# Antibody Fv substitutions against the toxin RelE

Target, addiction module toxin RelE from the Patescibacteria group: MQVIITPRVLKQYNRLPKTEQVKIKKKLLMLEQYPQEGKKLSGEYSELHSLKAWPYRIIYFIDNRQRKVYIVTISHRQGVYK

Starting Fv: VH: QVQLQESGPGLVKPSETLSLTCTVSGFLNDPNQWHWVRQAPGKGLEWLGVIDYDGNTYYNTPFTSRLTISVDTSKNQFSLKLSSVTAADTAVYYCARAVFLSLRHWGQGTLVTVSS VL: EIVLTQSPDFQSVTPKEKVTITCRASQSGDSHFHWYQQKPDQSPKLLIKHTDTLHSGIPSRFSGSGSGTDFTLTINSLEAEDAATYYCQQANVISSTFGQGTKLEIK

Folding the sequences together gives this model.
Amino acid sequence: MQVIITPRVLKQYNRLPKTEQVKIKKKLLMLEQYPQEGKKLSGEYSELHSLKAWPYRIIYFIDNRQRKVYIVTISHRQGVYK
Amino acid sequence: QVQLQESGPGLVKPSETLSLTCTVSGFLNDPNQWHWVRQAPGKGLEWLGVIDYDGNTYYNTPFTSRLTISVDTSKNQFSLKLSSVTAADTAVYYCARAVFLSLRHWGQGTLVTVSS
Amino acid sequence: EIVLTQSPDFQSVTPKEKVTITCRASQSGDSHFHWYQQKPDQSPKLLIKHTDTLHSGIPSRFSGSGSGTDFTLTINSLEAEDAATYYCQQANVISSTFGQGTKLEIK
């Protein structure tokens, strides 16, 4: 599947330290072959998946009709928004 | 449930700035995005723009020179400013919450009339 | 800019009939398509997301389909409460547009 990166996600990626960028890039490449690897979210976010890339997570949408994976956001995992 | 409510003056004079605030109850962080949409009387929906929690904005092309959307996370609010208004900007203005491009929750809308 | 053209602009329909509303995009791209219902003096309500996914709480008589530039909202066995204006929306991460709307009235 083709992974689609938005201008917003590209900005998030570019602000990461270089070592985190390498890790995130490897995870994005894995999603091209294994889009189901991440965990499906629950509730109102159930159309989205989450893939761990400690201390971040990658939130994404699988479009099976177009065979694309849309990266929605790269979030810091700590859950500071309670 | 997330609830959104628009507030601001219902009457604005031509050439002045239209200013609205959307107050969000149960404000959620990523991956939410916050939109403004308007509807002129008897007309269809018109998308104005979007802001995310990080403050990144995207505006509909006709409005890029006049529109500013901002967020105040301490108040759980996001705002719209539309400068240099004319009668063509008379509309019901909606704020809305999106989860990945679909507008899931809408405010009740507020009518803004541009008149002398 | 992507322009969405809906058909028809207006339709008067009989209860229990099948209704089809179309939305044509002026060009194809990486857009997602959604459908909204708006009753008089109310805010729009999401019906169908991502072409064909029924939103939570929406009756199963509503369905969506399409690809490329041609998209369809179908109401199977129309009910009286379905009298409303229907909008298609295209969205990508930097822009969005709505169709002009289709008003349905019930005979």

The site on RelE comprised a helix bearing Arg8, Lys11 and Gln12, a strand surface with Phe61, Tyr70, Val72 and Thr73, and a loop carrying Glu44, Tyr45 and Glu47. Binder residues are marked VH or VL, unmarked residues belong to the target, and numbering is sequential along each chain.

All structures and binding changes were computed, and none was confirmed by measurement. Each trial was built on and compared with the working design, the best so far.

## Trial 1: VH F100L

VH Phe100, in CDR-H3, rested against Phe61, Tyr70 and Val72. In simulations, the leucine variant was predicted to bind far less favorably than the starting Fv. No reliable pose emerged, but leucine probably could not cover this hydrophobic patch as the ring had.

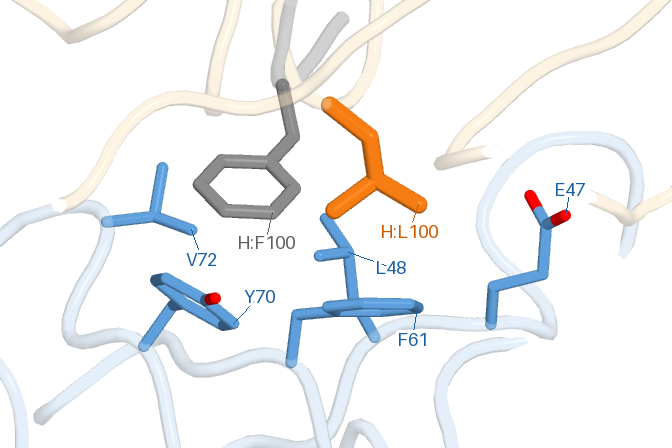
VH F100L near Phe61, Tyr70 and Val72, with the old side chain gray, the new one orange and target residues blue. Throughout, dashed lines are the polar contacts of just the one model drawn; the description keeps to bonds found in a majority of the models.

## Trial 2: VH D30Q, VH F100L, VL D30G, VL I94L

VH Asp30 contacted Arg8 and Thr73, VH Phe100 covered the hydrophobic patch, VL Asp30 paired with Lys68, and VL Ile94 had no steady partner. According to the model, binding decreased greatly. The complex could not be placed with confidence, and VH F100L alone had already caused a large drop, so the other substitutions could not be judged.

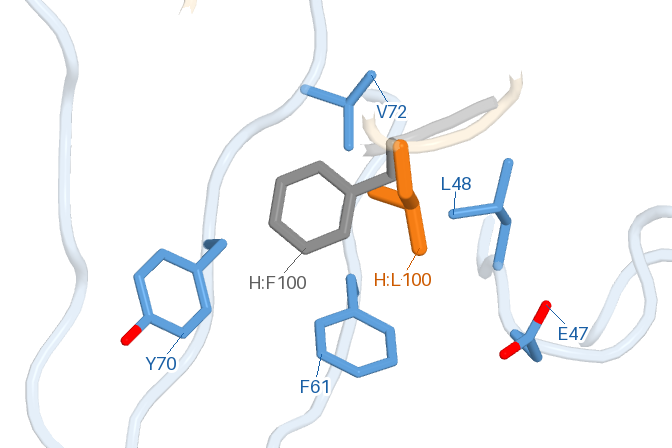
VH F100L beside Leu48, Phe61, Tyr70 and Val72.

## Trial 3: VH D30S

VH Asp30, in CDR-H1, formed a salt bridge with Arg8 and a hydrogen bond with Thr73. The serine variant was expected to come out behind the working design if tested. Serine only grazed the target, and two neighboring contacts with Tyr45 disappeared, as did the bridge from VH Asp54 to Arg8. The carboxylate probably helped position the loop.

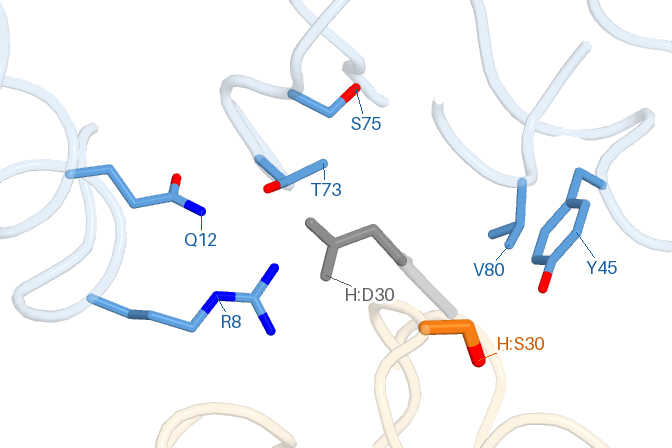
VH D30S with Arg8, Tyr45 and Thr73.

## Trial 4: VH F100T

Threonine replaced the VH Phe100 ring that lay on Phe61, Tyr70 and Val72. Binding was predicted to be severely compromised. There was no dependable pose to inspect, but together with leucine, this smaller, more polar residue suggested that the patch needed a broad aromatic partner.

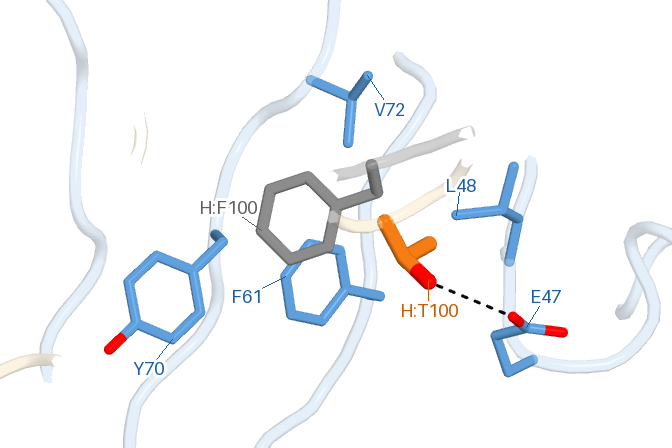
VH F100T facing Phe61, Tyr70 and Val72.

## Trial 5: VH D52W, VH D54Q, VH V99Y, VL K49M

VH Asp52 and VH Asp54 paired with Arg8, the latter also with Arg15. VH Val99 touched Tyr45, and VL Lys49 paired with Glu47. Predicted affinity was flagged as sharply down. The pose was uncertain, although removing three complementary charges while adding two bulky rings was a plausible cause.

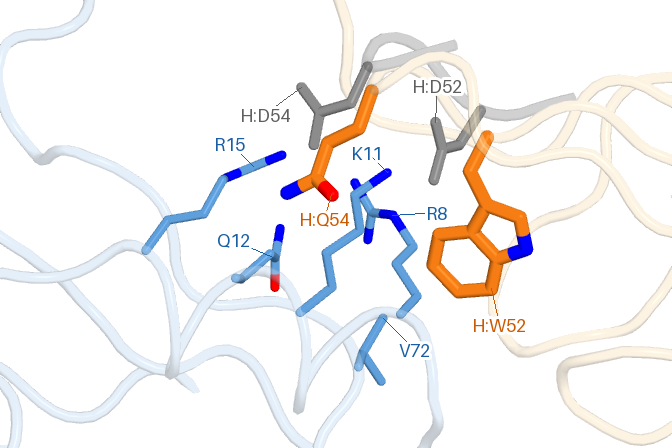
VH D54Q and VH D52W, laid onto the working design's pose near Arg8 and Arg15.

## Trial 6: VH L28N, VH N32I, VH R97H, VL H32L

VH Leu28 had no steady contact. VH Asn32 and VH Arg97 hydrogen-bonded to Tyr45, the arginine also paired with Glu44, and VL His32 lay against Phe61 and Tyr70. In simulations, the variant was predicted to bind less favorably than the working design. VL Leu32 kept the packing, but none of the new VH residues engaged the target, and VH Asp30 lost Arg8 and Thr73. New contacts from VH Asn29 to Tyr45 and VH His105 to Glu44 apparently did not compensate.

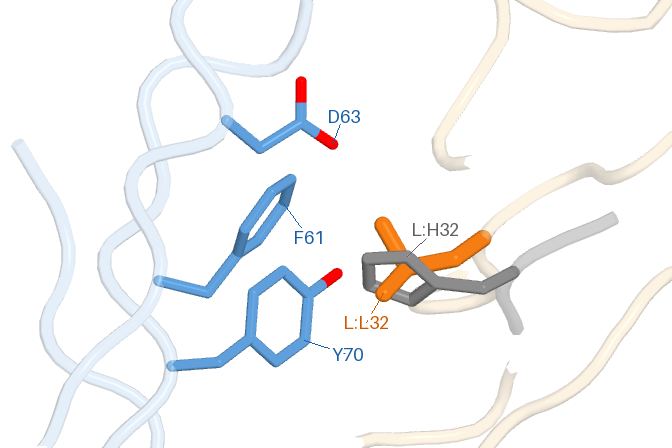
VL H32L with Phe61, Asp63 and Tyr70.

## Trial 7: VH L28T

VH Leu28 sat in CDR-H1 without a lasting target contact. In the structural model, threonine decreased binding. It made no steady contact either, but VH Asp30 again lost Arg8 and Thr73, while VH Pro31 met Thr73. The effect was probably indirect, through loop shape.

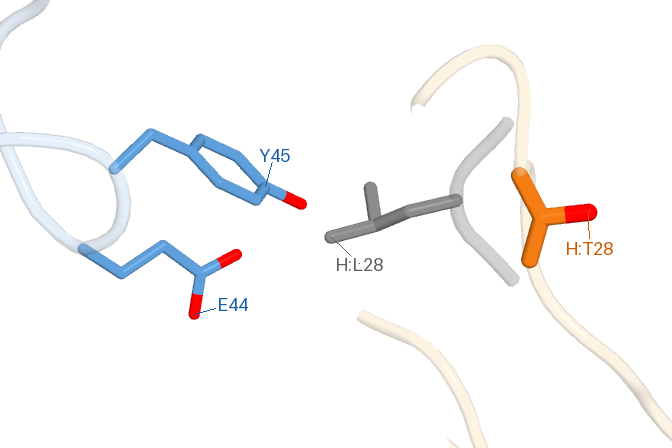
VH L28T with Glu44 and Tyr45.

## Trial 8: VH P31F

VH Pro31 leaned on Tyr45. The phenylalanine variant was expected to test ahead, and became the working design. Its ring reached Tyr45, Leu48, Ile59 and Thr73, and hydrogen bonds formed elsewhere to Tyr45, Arg8 and Gln12. These gains seemingly outweighed the loss of the VH Asp30 salt bridge and Thr73 contacts.

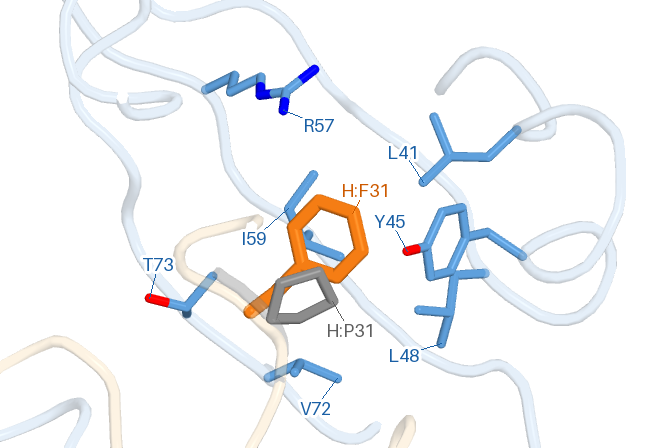
VH P31F among Tyr45, Leu48, Ile59 and Thr73.

## Trial 9: VH Y53V

VH Tyr53, in CDR-H2, only brushed Arg8. Predicted binding was essentially untouched by valine, and the working design stood. A new contact with Tyr81 may have balanced the lost hydrogen bond from VH Asp54 to Gln12.

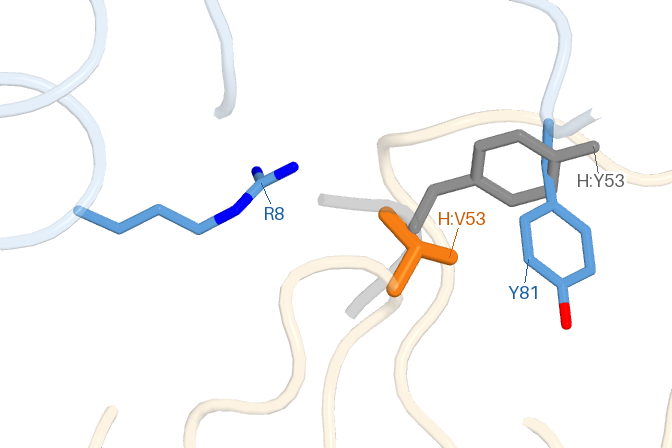
VH Y53V with Arg8 and Tyr81.

## Trial 10: VH F31P, VH Y53V, VH T57A, VL V93P

VH Phe31 contacted Tyr45, Leu48, Ile59 and Thr73, VH Tyr53 grazed Arg8, VH Thr57 had no steady partner, and VL Val93 touched Thr6. Computed affinity went up, and all four substitutions were carried forward. The restored VH Pro31 met Tyr45 and Leu48, VL Pro93 kept Thr6, and VH Asp30 regained its Arg8 bridge and Thr73 contacts. That recovery, or a stiffer CDR-L3, may have helped, but no single substitution could be credited.

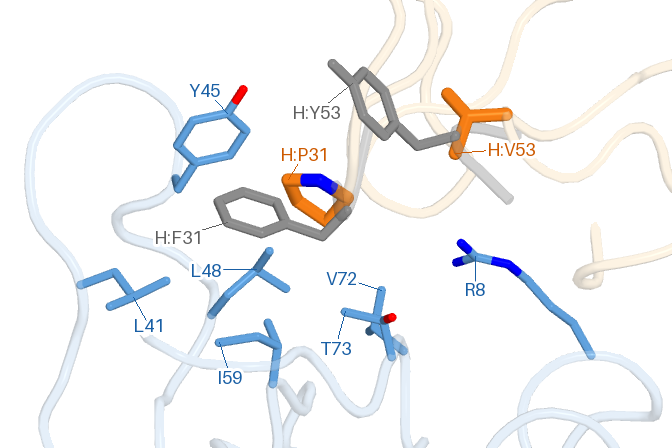
VH F31P and VH Y53V with Arg8, Tyr45, Leu48 and Thr73.

## Trial 11: VH D52L, VH Y58F, VH R97K, VL D30Y

VH Asp52 paired with Arg8, VH Tyr58 skimmed Pro7, VH Arg97 held Glu44 and Tyr45, and VL Asp30 paired with Lys68. In simulations, the variant was predicted to bind far less favorably. VH Leu52 and VH Phe58 lay against Arg8, and VL Tyr30 against Lys68. VH Lys97 kept only Glu44, and VH Asn56 lost Lys11. Packing was probably a poor exchange for these polar interactions.

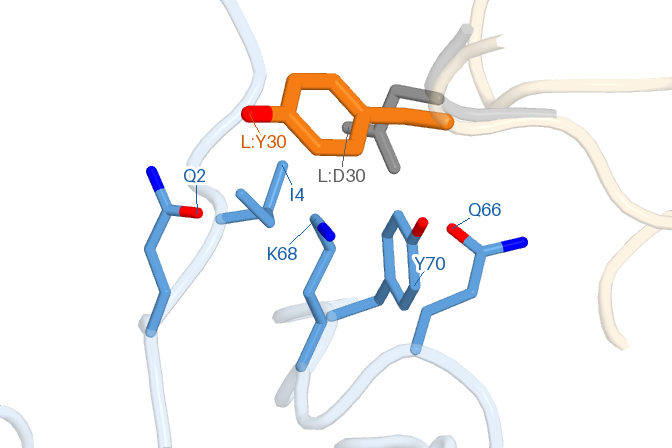
VL D30Y with Gln66, Lys68 and Tyr70.

## Trial 12: VH L103I

VH Leu103, in CDR-H3, made no steady target contact. According to the model, isoleucine left binding about the same, and it was not kept. It also stayed clear of the target, consistent with a conservative change outside the interface.

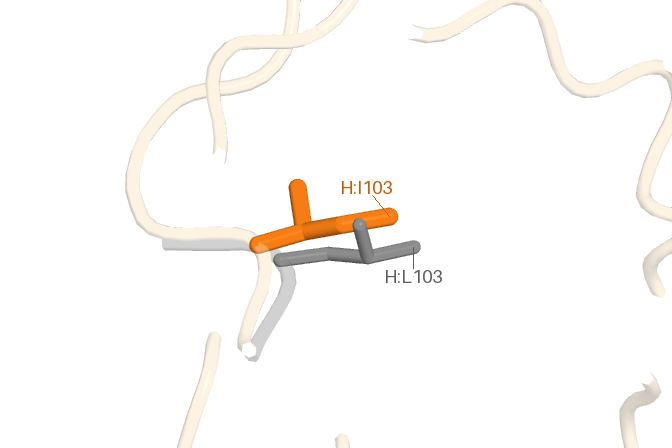
VH L103I, with no target residue near enough to draw.

## Trial 13: VH D54P

VH Asp54 formed a salt bridge with Arg8. The proline variant was expected to fall far behind the working design. Proline scarcely reached Arg8, while VH Pro31 lost Leu48 and VL His32 lost Tyr70. Both the missing charge and a constrained CDR-H2 backbone could have contributed.

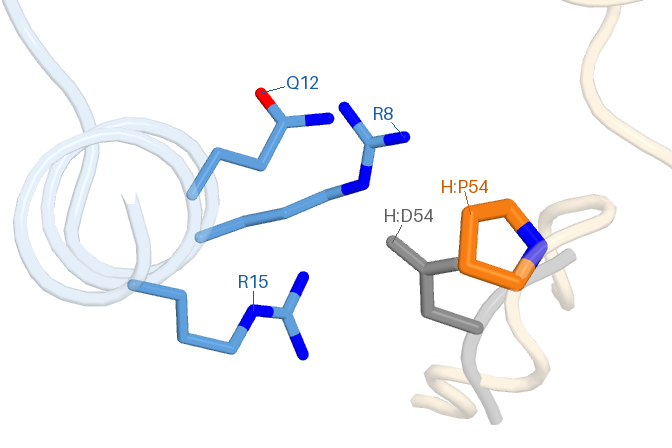
VH D54P with Arg8, Gln12 and Arg15.

## Trial 14: VL D30N

VL Asp30, in CDR-L1, paired with Lys68. Binding was predicted to be largely unchanged with asparagine, so aspartate stayed. The amide hydrogen-bonded to Lys68, suggesting that a neutral polar partner sufficed there.

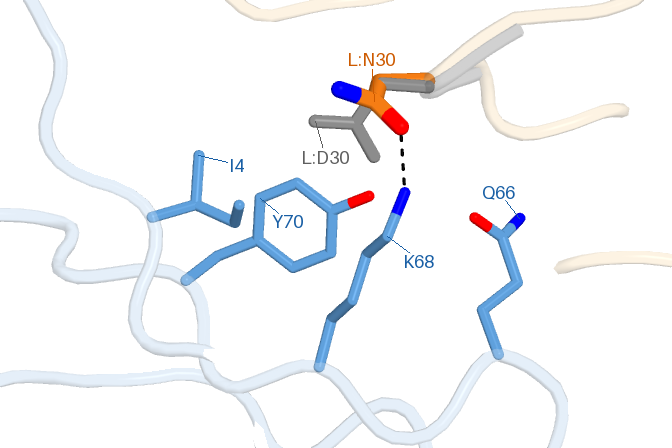
VL D30N with Gln66, Lys68 and Tyr70.

## Trial 15: VH N32G, VH D52N, VH N56S, VL S31Y

VH Asn32 hydrogen-bonded to Tyr45 and VH Asn56 to Lys11, while VH Asp52 paired with Arg8 and VL Ser31 brushed Gln66. Predicted affinity was flagged as steeply down. Both hydrogen bonds vanished, VH Asn52 touched Arg8 without a salt bridge, and VL Tyr31 remained peripheral. The combined polar losses were the likely cause.

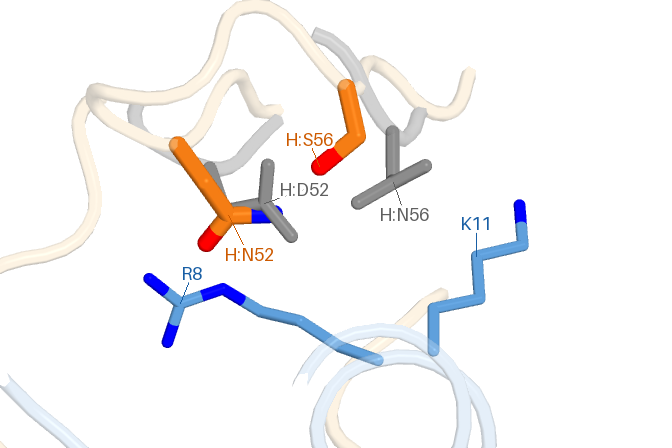
VH D52N and VH N56S with Arg8 and Lys11.

## Trial 16: VH F100L, VH R104G, VL G29F, VL S31A

VH Phe100 covered Leu48, Phe61, Tyr70 and Val72, and VH Arg104 held Glu47 and the Glu44 backbone. VL Gly29 and VL Ser31 grazed Gln66. The variant's computed binding was far less favorable than the working design's. It gave no trustworthy pose, as with every replacement of VH Phe100, and losing the arginine may have added to the cost.

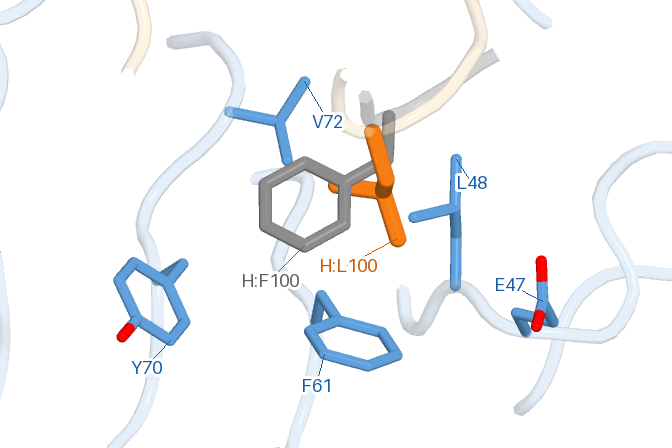
VH F100L with Glu47, Leu48, Phe61, Tyr70 and Val72.

## Trial 17: VH W34Y

VH Trp34, in CDR-H1, had no steady target contact. According to the model, tyrosine greatly increased binding, and it entered the working design. It made no steady contact itself, but hydrogen bonds appeared from VH Asn29 to Tyr45 and from the VH Asp30 backbone to Arg8, while VH Pro31 and VH Phe100 released Leu48. The smaller ring may have let the loop settle differently, although the contacts did not fully explain so large a gain.

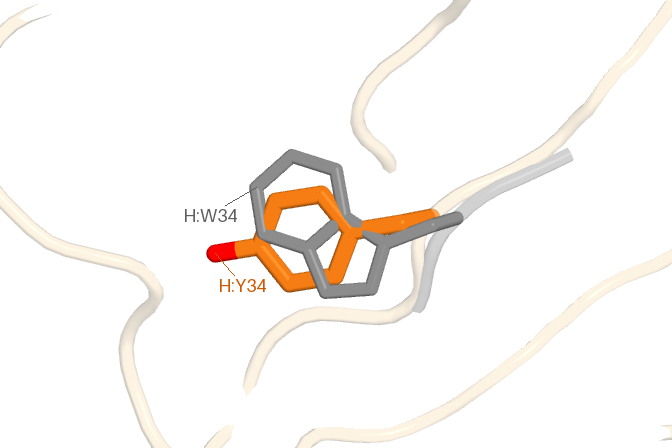
VH W34Y, with no target residue near enough to draw.

## The resulting design

The best design carried VH W34Y, VH Y53V, VH T57A and VL V93P, and was predicted to bind far better than the start, with a confidently modelled interface.

Final Fv: VH: QVQLQESGPGLVKPSETLSLTCTVSGFLNDPNQYHWVRQAPGKGLEWLGVIDVDGNAYYNTPFTSRLTISVDTSKNQFSLKLSSVTAADTAVYYCARAVFLSLRHWGQGTLVTVSS VL: EIVLTQSPDFQSVTPKEKVTITCRASQSGDSHFHWYQQKPDQSPKLLIKHTDTLHSGIPSRFSGSGSGTDFTLTINSLEAEDAATYYCQQANPISSTFGQGTKLEIK

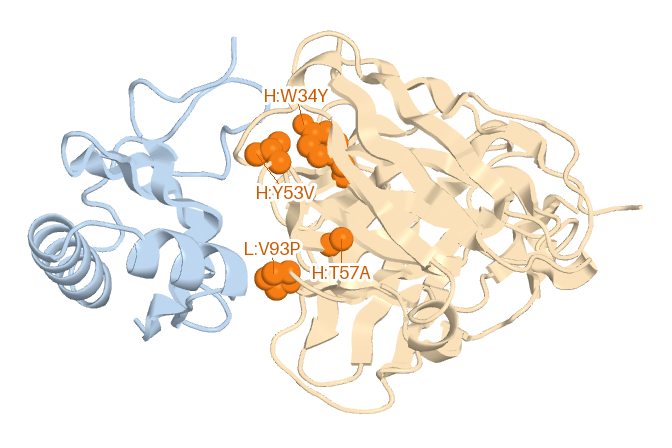
The final complex, with the target pale blue, the binder pale orange and side chains that differ from the start as orange spheres.

## What RelE wanted from a binder

The predictions favored an aromatic anchor, VH Phe100, on Phe61, Tyr70 and Val72, flanked by complementary charges. On the helix side, they favored aspartates at VH 30, 52 and 54 around Arg8, with VH Asn56 reaching Lys11. On the loop side, VH Arg97, VH Arg104 and VL Lys49 met Glu44 and Glu47, and VH Asn32 bonded to Tyr45. Among these, only VH 30, 54 and 100 were varied alone.

Lys68 accepted either an acid or an amide at VL 30. CDR-H1 positions without direct contacts also mattered, with leucine preferred at VH 28 and tyrosine at VH 34. The predictions disfavored smaller, nonaromatic residues at VH 100, proline at VH 54, and trading the charges around Arg8 for neutral side chains.